# Tuning a minibinder against an Acinetobacter BLUF protein

The starting design is a 90-residue helical minibinder that lays its second helix against a BLUF domain-containing protein from Acinetobacter. All structures and binding outcomes here are computed, not measured.

Target: MMFQLCYVSTSASSENEILMDLRDILGEARDFNVQHDITGVLYFADKYFFQCLEGDEDAIKILYEKLKNDKRHYELRNFQPKTIQTAHFSKWAMKYVNRSGDVHDYFKSLGLDGFQPYELKDEEIDHFLVKLYELNADQV

Starting binder: DKDEEKRYMKIGLKFVKKTAEKINKILEEKIKSSKDEKSTKKYKDLRQDFFFITLNILDAADRGDFEEFKSAFADFKKKSSELLEYLRSQ

Predicted starting complex, target first:
């Protein structure tokens, strides 16, 4: 049995800081997630983050408390956590939402102007996750 | 030789930093001086795309992945040159 937690947040980084902050986040998250067998995906664009995390419940809860105290983002909103049978992501990765890419197009199909993760409704999250599983299955 | 790979990446990162500072300065000037919404969005989109081109190289270097670094650096050189030419024509 594995735990799945999804959240959205807003980057607090200034335009001058964002590249360095994203680089730091990549390194810190990769280290922690590999050590604790946490997999998933972190999407970024237009100052917004969306992350899906899968793994041991206690490890993810510890990580999420760290994320809530991380000053590089704010206004965290999590979706209902789930218990899943097996992980859908084989590793953890950070990805940019390309303006011509499938994640951007998914939001356009909902009538949104590109990557707007705060606008995902509770009934839409499961369909979005299925799309993310497909997109990330081919990338390892 | 791992020492040669690290030296190559260090030299490449210096080029990336210098080039990125130049491009970012030009993009900031274009965004600041832009008078209409379409032009402002265009330059902001180019800036965001360029951030991720730069991040790919930094990430490869942080992971010590020399082959990925070489590929990302070649892409950076091509795309930064094209972007500079485009921006100067504006």
């Amino acid at each position: 049995m594995m735990f799945q937690l999804c959240y959205v947040s807003t980057s607090a980084s200034s335009e001058n800081e964002i590249l360095m902050d994203l680089r730091d986040i990549l390194g810190e998250a990769r280290d922690f997630n590999v050590q604790h067998d946490i997999t998933g995906v972190l999407y970024f664009a237009d100052k917004y983050f969306f992350q899906c995390l899968e793994g041991d419940e206690d490890a993810i809860k510890i990580l999420y408390e760290k994320l809530k105290n991380d000053k590089r983002h704010y206004e965290l909103r999590n979706f209902q956590p789930k218990t899943i049978q097996t992980a859908h992501f084989s590793k953890w990765a950070m990805k940019y939402v390309n303006r011509s890419g499938d994640v951007h197009d998914y939001f356009k199909s909902l009538g949104l102007d590109g990557f707007q993760p705060y606008e995902l409704k509770d009934e839409e999250i499961d369909h979005f996750l299925v799309k993310l599983y497909e997109l990330n299955a081919d990338q390892v | 030789d791992k020492d040669e790979e690290k030296r190559y990446m260090k030299i490449g990162l210096k080029f990336v930093k210098k080039t990125a500072e130049k491009i970012n300065k030009i993009l900031e000037e274009k965004i600041k001086s832009s008078k209409d919404e379409k032009s402002t969005k265009k330059y902001k989109d180019l800036r965001q795309d360029f951030f991720f081109i730069t991040l790919n190289i930094l990430d490869a270097a942080d992971r010590g992945d020399f082959e990925e670094f070489k590929s990302a650096f070649a892409d950076f050189k091509k795309k930064s040159s094209e972007l500079l030419e485009y921006l100067r024509s504006q």

The binder's Phe51, Phe52 and Leu55 meet a largely hydrophobic target surface that includes Ile18, Leu19, Leu22, Leu26, Phe44 and Tyr96. Around them, binder Asp45, Asp59 and Asp62 form salt bridges with target Arg99, Arg30 and Arg23, respectively. Every substitution below is in the binder, and each candidate is built from and compared with the best design so far.

## 1. What does E28Q/F51Y do?

Prediction: It ranks worse. Glu28, on the first helix, has no steady target contact, while Phe51 touches target Ile18. Tyrosine may bring an unwelcome hydroxyl to that nonpolar spot, but the candidate cannot be placed reliably and the substitutions cannot be separated.

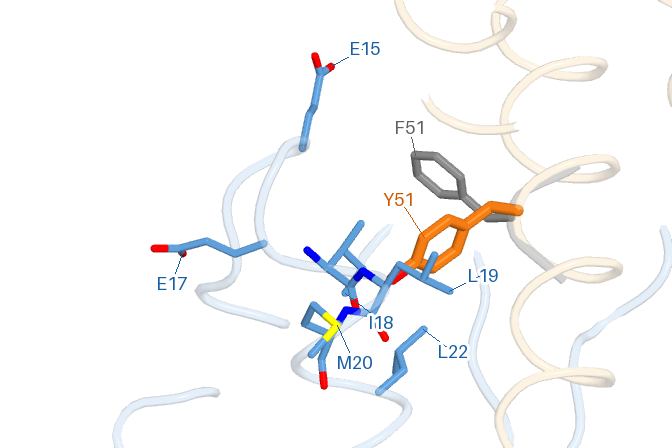
F51Y overlaid on the earlier pose near target Ile18 and Leu19, with the old side chain gray, the new one orange and target residues blue. Here and below, any dashes link polar atoms that lie close in one sampled model; the discussion ignores those that don't recur across predictions.

## 2. How does D45I/L58V fare?

Prediction: Computed binding goes down. Isoleucine cannot keep Asp45's salt bridge to target Arg99, and valine has less reach than Leu58, which rests against target Arg23. Either could matter, though the new pose is uncertain.

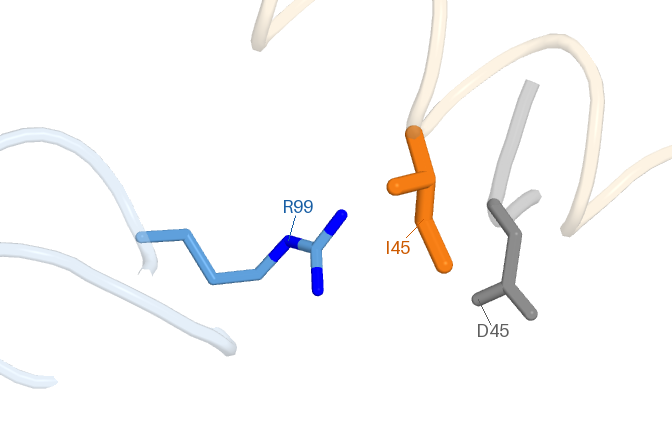
D45I beside target Arg99.

## 3. What happens with L55M?

Prediction: It is expected to reduce affinity. Leu55 nestles among target Leu19, Leu22, Arg23 and Leu26. No dependable pose emerges for methionine, but since it is also hydrophobic, leucine's branched shape may be what counts.

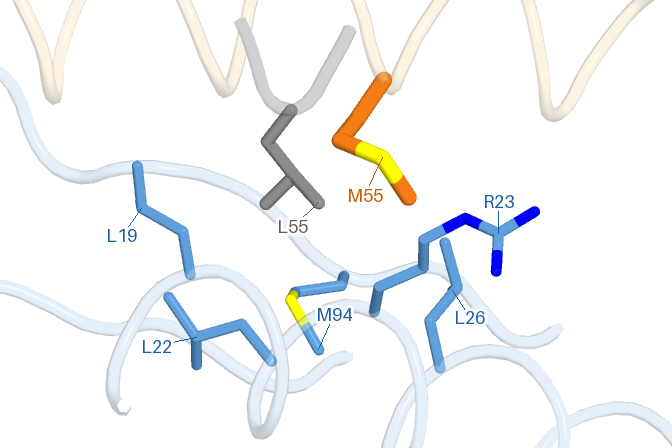
L55M among target Leu19, Leu22, Arg23 and Leu26.

## 4. What about D45F/F51Y/F52Y?

Prediction: The candidate ranks far worse. It gives up the charge facing target Arg99 and adds hydroxyls to the rings that touch target Ile18, Phe44 and Tyr96. With its placement unresolved, no single substitution can be blamed.

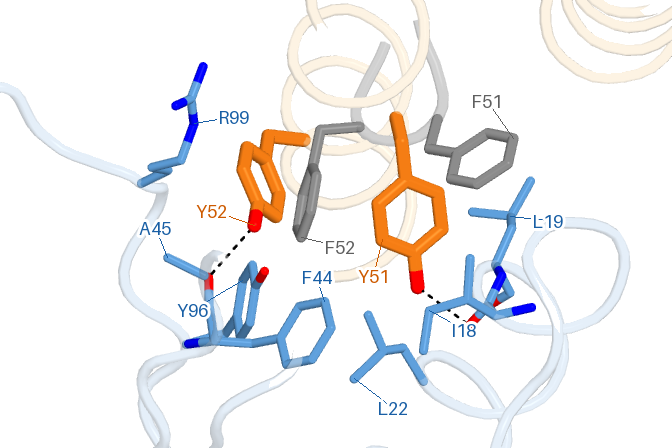
F51Y and F52Y near target Ile18, Phe44 and Tyr96.

## 5. Where does E28F/R47Y/R63M land?

Prediction: It is predicted to bind worse. Glu28 has no regular partner. Replacing Arg63 removes a positive charge close to target Arg30, but replacing Arg47 sacrifices a salt bridge to target Glu15. That may be a poor trade, although the new contacts are unknown.

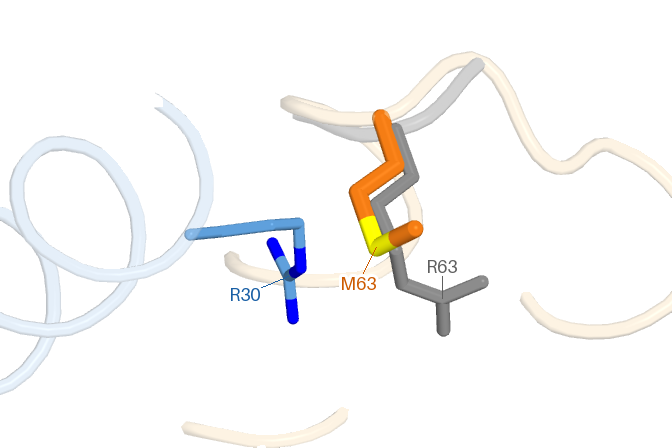
R63M overlaid on the earlier pose beside target Arg30.

## 6. How does D45E/L58I/R63M compare?

Prediction: It ranks worse. Glutamate keeps the charge facing target Arg99 but lengthens the side chain, isoleucine moves the branch point beside target Arg23, and methionine neutralizes the position near target Arg30. The pose is too uncertain to explain the drop.

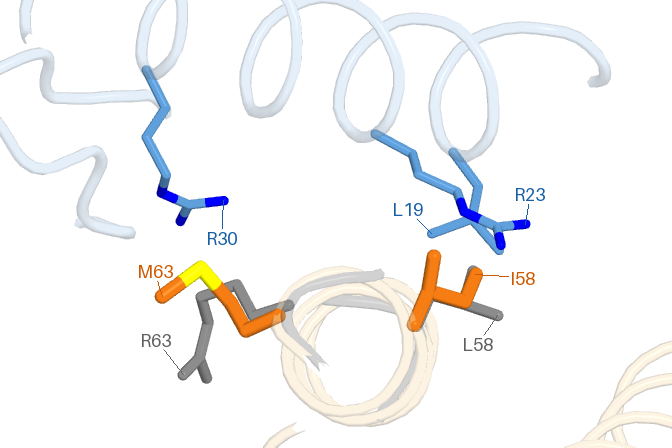
R63M and L58I overlaid on the earlier pose near target Leu19, Arg23 and Arg30.

## 7. What comes of Q48Y/L55N?

Prediction: Computed binding falls. Gln48, which touches target Tyr96, becomes a bulky ring, and Leu55 becomes polar. Asparagine seems ill suited to the target's cluster of leucines, but no reliable pose confirms this.

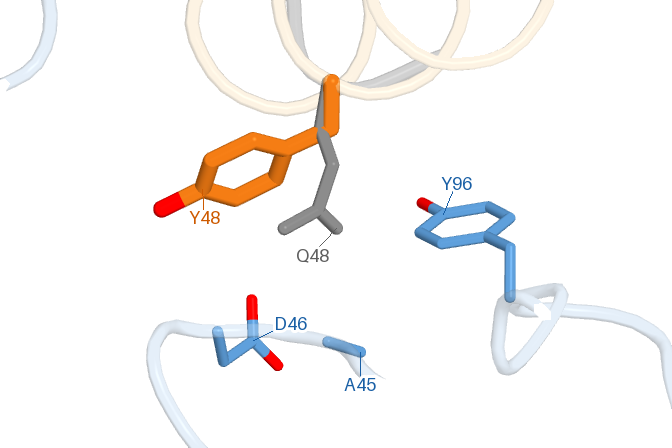
Q48Y overlaid on the earlier pose near target Ala45, Asp46 and Tyr96.

## 8. What does F51L/F52D/L55A change?

Prediction: The ranking is about the same, so the starting design stays. The binder shifts, and Leu51 reaches beyond target Ile18 to Leu19, Leu22 and Phe44. Asp52 gives up phenylalanine's contact with target Phe44 but hydrogen-bonds to Tyr96 and the Arg99 backbone. Ala55 touches only target Tyr96, losing leucine's former neighbors. Gains and losses may cancel.

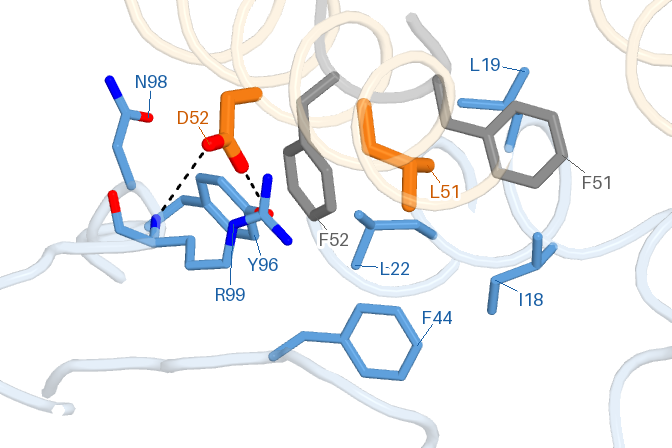
F51L and F52D near target Ile18, Leu22, Phe44, Tyr96 and Arg99.

## 9. How does F51R perform?

Prediction: It is predicted to bind far worse. The ring against target Ile18 becomes a long, charged side chain. The candidate has no trustworthy pose, but putting a charge on a hydrophobic patch is plausibly costly.

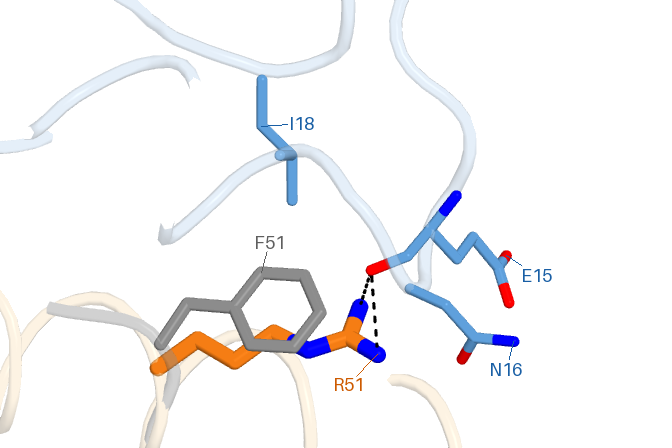
F51R near target Glu15, Asn16 and Ile18.

## 10. What is the effect of Q48R?

Prediction: It is expected to reduce affinity. Gln48 sits against target Tyr96, and arginine may be too long there or be repelled by target Arg99. Both are guesses, since the binder's position is unclear.

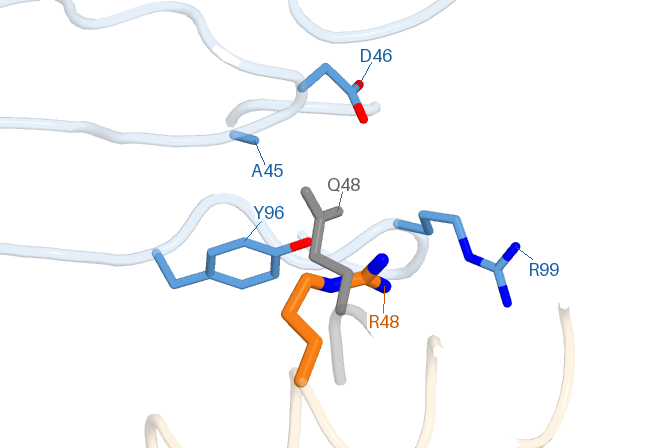
Q48R near target Asp46, Tyr96 and Arg99.

## 11. What does F51L do alone?

Prediction: It ranks far better and becomes the best design so far. Where phenylalanine touches only target Ile18, leucine also meets Leu19 and Leu22, and binder Gln48 gains contact with target Ala45. A compact, branched hydrophobe apparently settles into this patch better than a rigid ring or a charged chain.

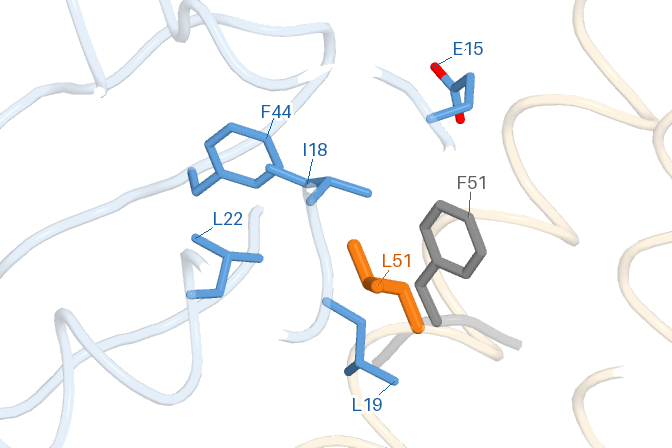
F51L among target Ile18, Leu19, Leu22 and Phe44.

## 12. What does A20Y/F52D do on top of F51L?

Prediction: Computed binding goes up, and both substitutions are kept. Ala20 has no steady contact, whereas Tyr20 reaches from the first helix to target Leu19. Phe52, by now touching target Leu22, Phe44 and Tyr96, gives way to an aspartate that hydrogen-bonds to Tyr96 and the Arg99 backbone and lies against Asn98. That target loop seems to welcome a polar partner, though either substitution could drive the gain.

Candidate 8 also carries Leu51 and Asp52, which hints that L55A holds it back.

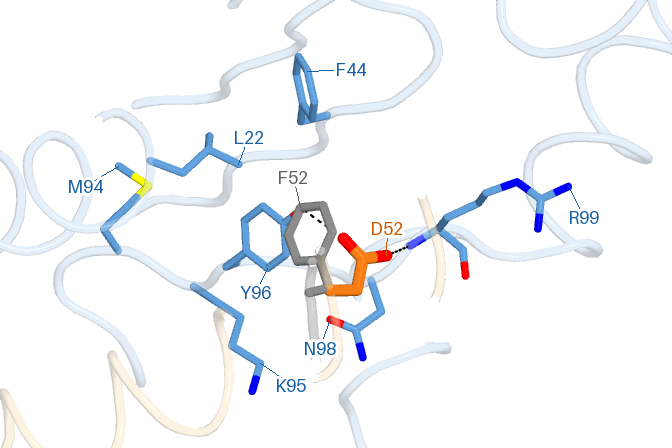
F52D near target Phe44, Tyr96, Asn98 and Arg99.

## 13. Does L13Q/Q48A make a difference?

Prediction: Computed binding is about level, and neither substitution is kept. Leu13 has no steady partner, but Gln13 hydrogen-bonds to target Arg23. Ala48 still touches target Arg99, while losing glutamine's contact with Ala45 and its hydrogen bond to the Phe44 backbone. One change may offset the other.

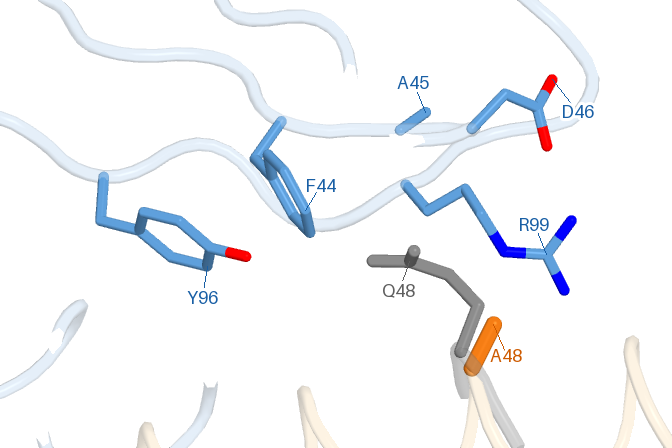
Q48A near target Phe44, Ala45 and Arg99.

## 14. What follows from T54S?

Prediction: It ranks about the same and is not adopted. Serine touches target Leu19 just as threonine does, suggesting the methyl group adds little. A new hydrogen bond between binder Asn56 and target Asn98 brings no clear benefit.

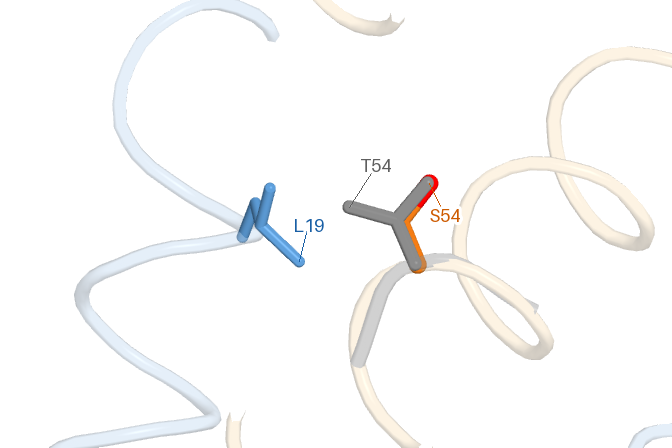
T54S beside target Leu19.

## 15. How does L55W/R63E turn out?

Prediction: It is predicted to bind far worse. Glu63 turns a like-charge encounter with target Arg30 into a salt bridge. However, Trp55 keeps only target Arg23, Leu26 and Tyr96, losing leucine's contacts with Leu19 and Leu22, and binder Asp52 no longer rests against Tyr96. The oversized ring is the likelier cause, though it is not tested alone.

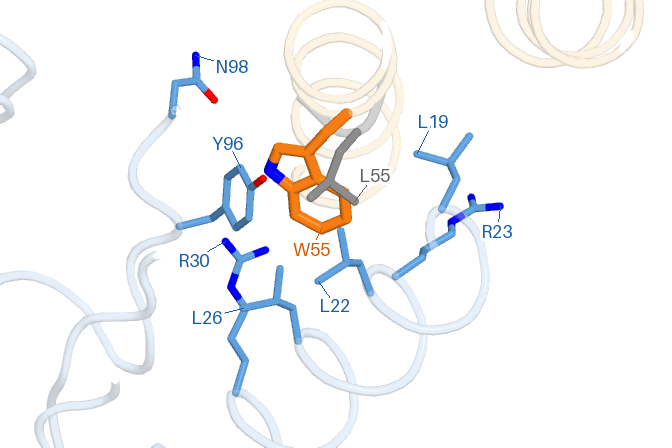
L55W among target Leu19, Leu22, Arg23, Leu26 and Tyr96.

## 16. How does N24I/D45Q/Q48A rank?

Prediction: It ranks far worse. Asn24 only grazes target Glu15 and Asn16, and Ile24 makes no lasting contact. Gln45 loses the salt bridge to target Arg99, and Ala48 loses the bond to the Phe44 backbone. Binder Leu51 and Asp52 also let go of target Phe44 and Tyr96, respectively. Because Q48A appears in candidate 13 without a net drop, suspicion falls on D45Q or the combination.

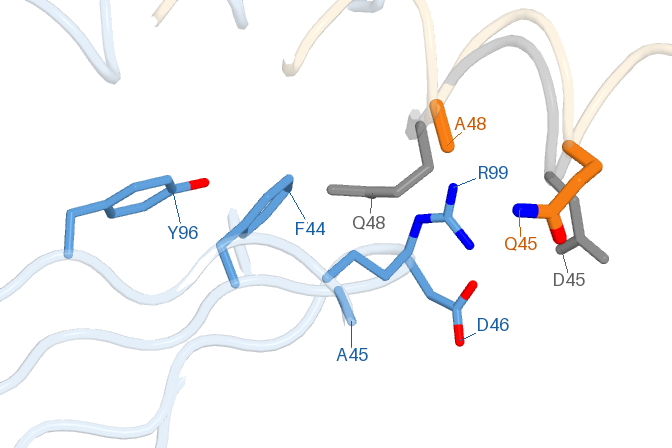
Q48A and D45Q near target Phe44, Ala45 and Arg99.

## 17. What does K17I/K32A/A72H do?

Prediction: It is expected to enhance affinity, and all three substitutions are kept. Lys17 has no steady contact, but Ile17 meets target Met20, a natural hydrophobic partner. Positions 32 and 72 make no regular target contact before or after. Elsewhere, binder Asp45 and Asn56 gain hydrogen bonds to target Arg99 and Asn98, and Asp59 touches target Leu26. Ile17 is the most direct explanation, but its share is not isolated.

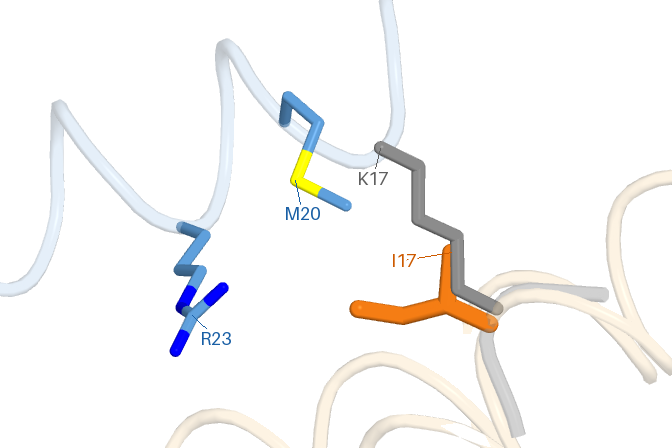
K17I near target Met20 and Arg23.

## What this target wants from a binder

The best design overall is candidate 17, carrying K17I/A20Y/K32A/F51L/F52D/A72H. It ranks far better than the start and has a confidently modeled interface.

Final binder: DKDEEKRYMKIGLKFVIKTYEKINKILEEKIASSKDEKSTKKYKDLRQDFLDITLNILDAADRGDFEEFKSHFADFKKKSSELLEYLRSQ

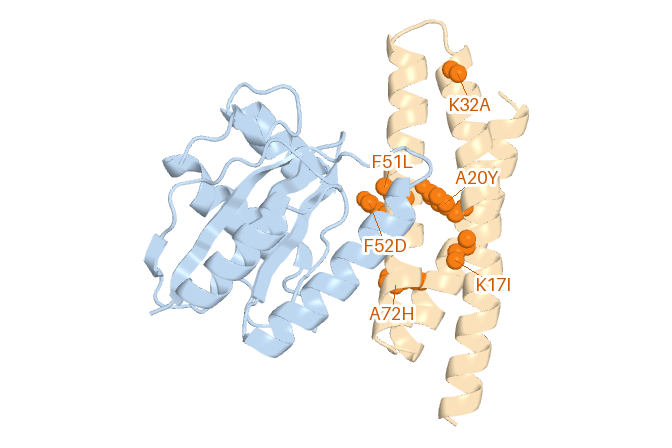
The final complex, with the target pale blue, the binder pale orange and side chains that differ from the start as orange spheres.

The predictions favor leucines at binder positions 51 and 55, covering target Ile18, Leu19, Leu22, Leu26 and Phe44. F51L is the only gain traced to a single substitution. Ile17 and Tyr20 extend the hydrophobic contact to target Met20 and Leu19, though each arrives with other changes.

Around that core, the favored design is polar. Binder Gln48, Asp52 and Asn56 hydrogen-bond to the target's Phe44 backbone and the loop from Tyr96 to Arg99. Binder Asp45, Asp49, Asp59 and Asp62 pair with target arginines, and Arg47 with target Glu15. Position 54 accepts threonine or serine.

The predictions argue against arginine at 48 or 51 and methionine at 55. With less certainty, they also discourage rings at 51, other departures from Leu55, and replacing Asp45. Even an attractive new salt bridge, like the one from position 63, is not predicted to rescue a design whose core loses contact.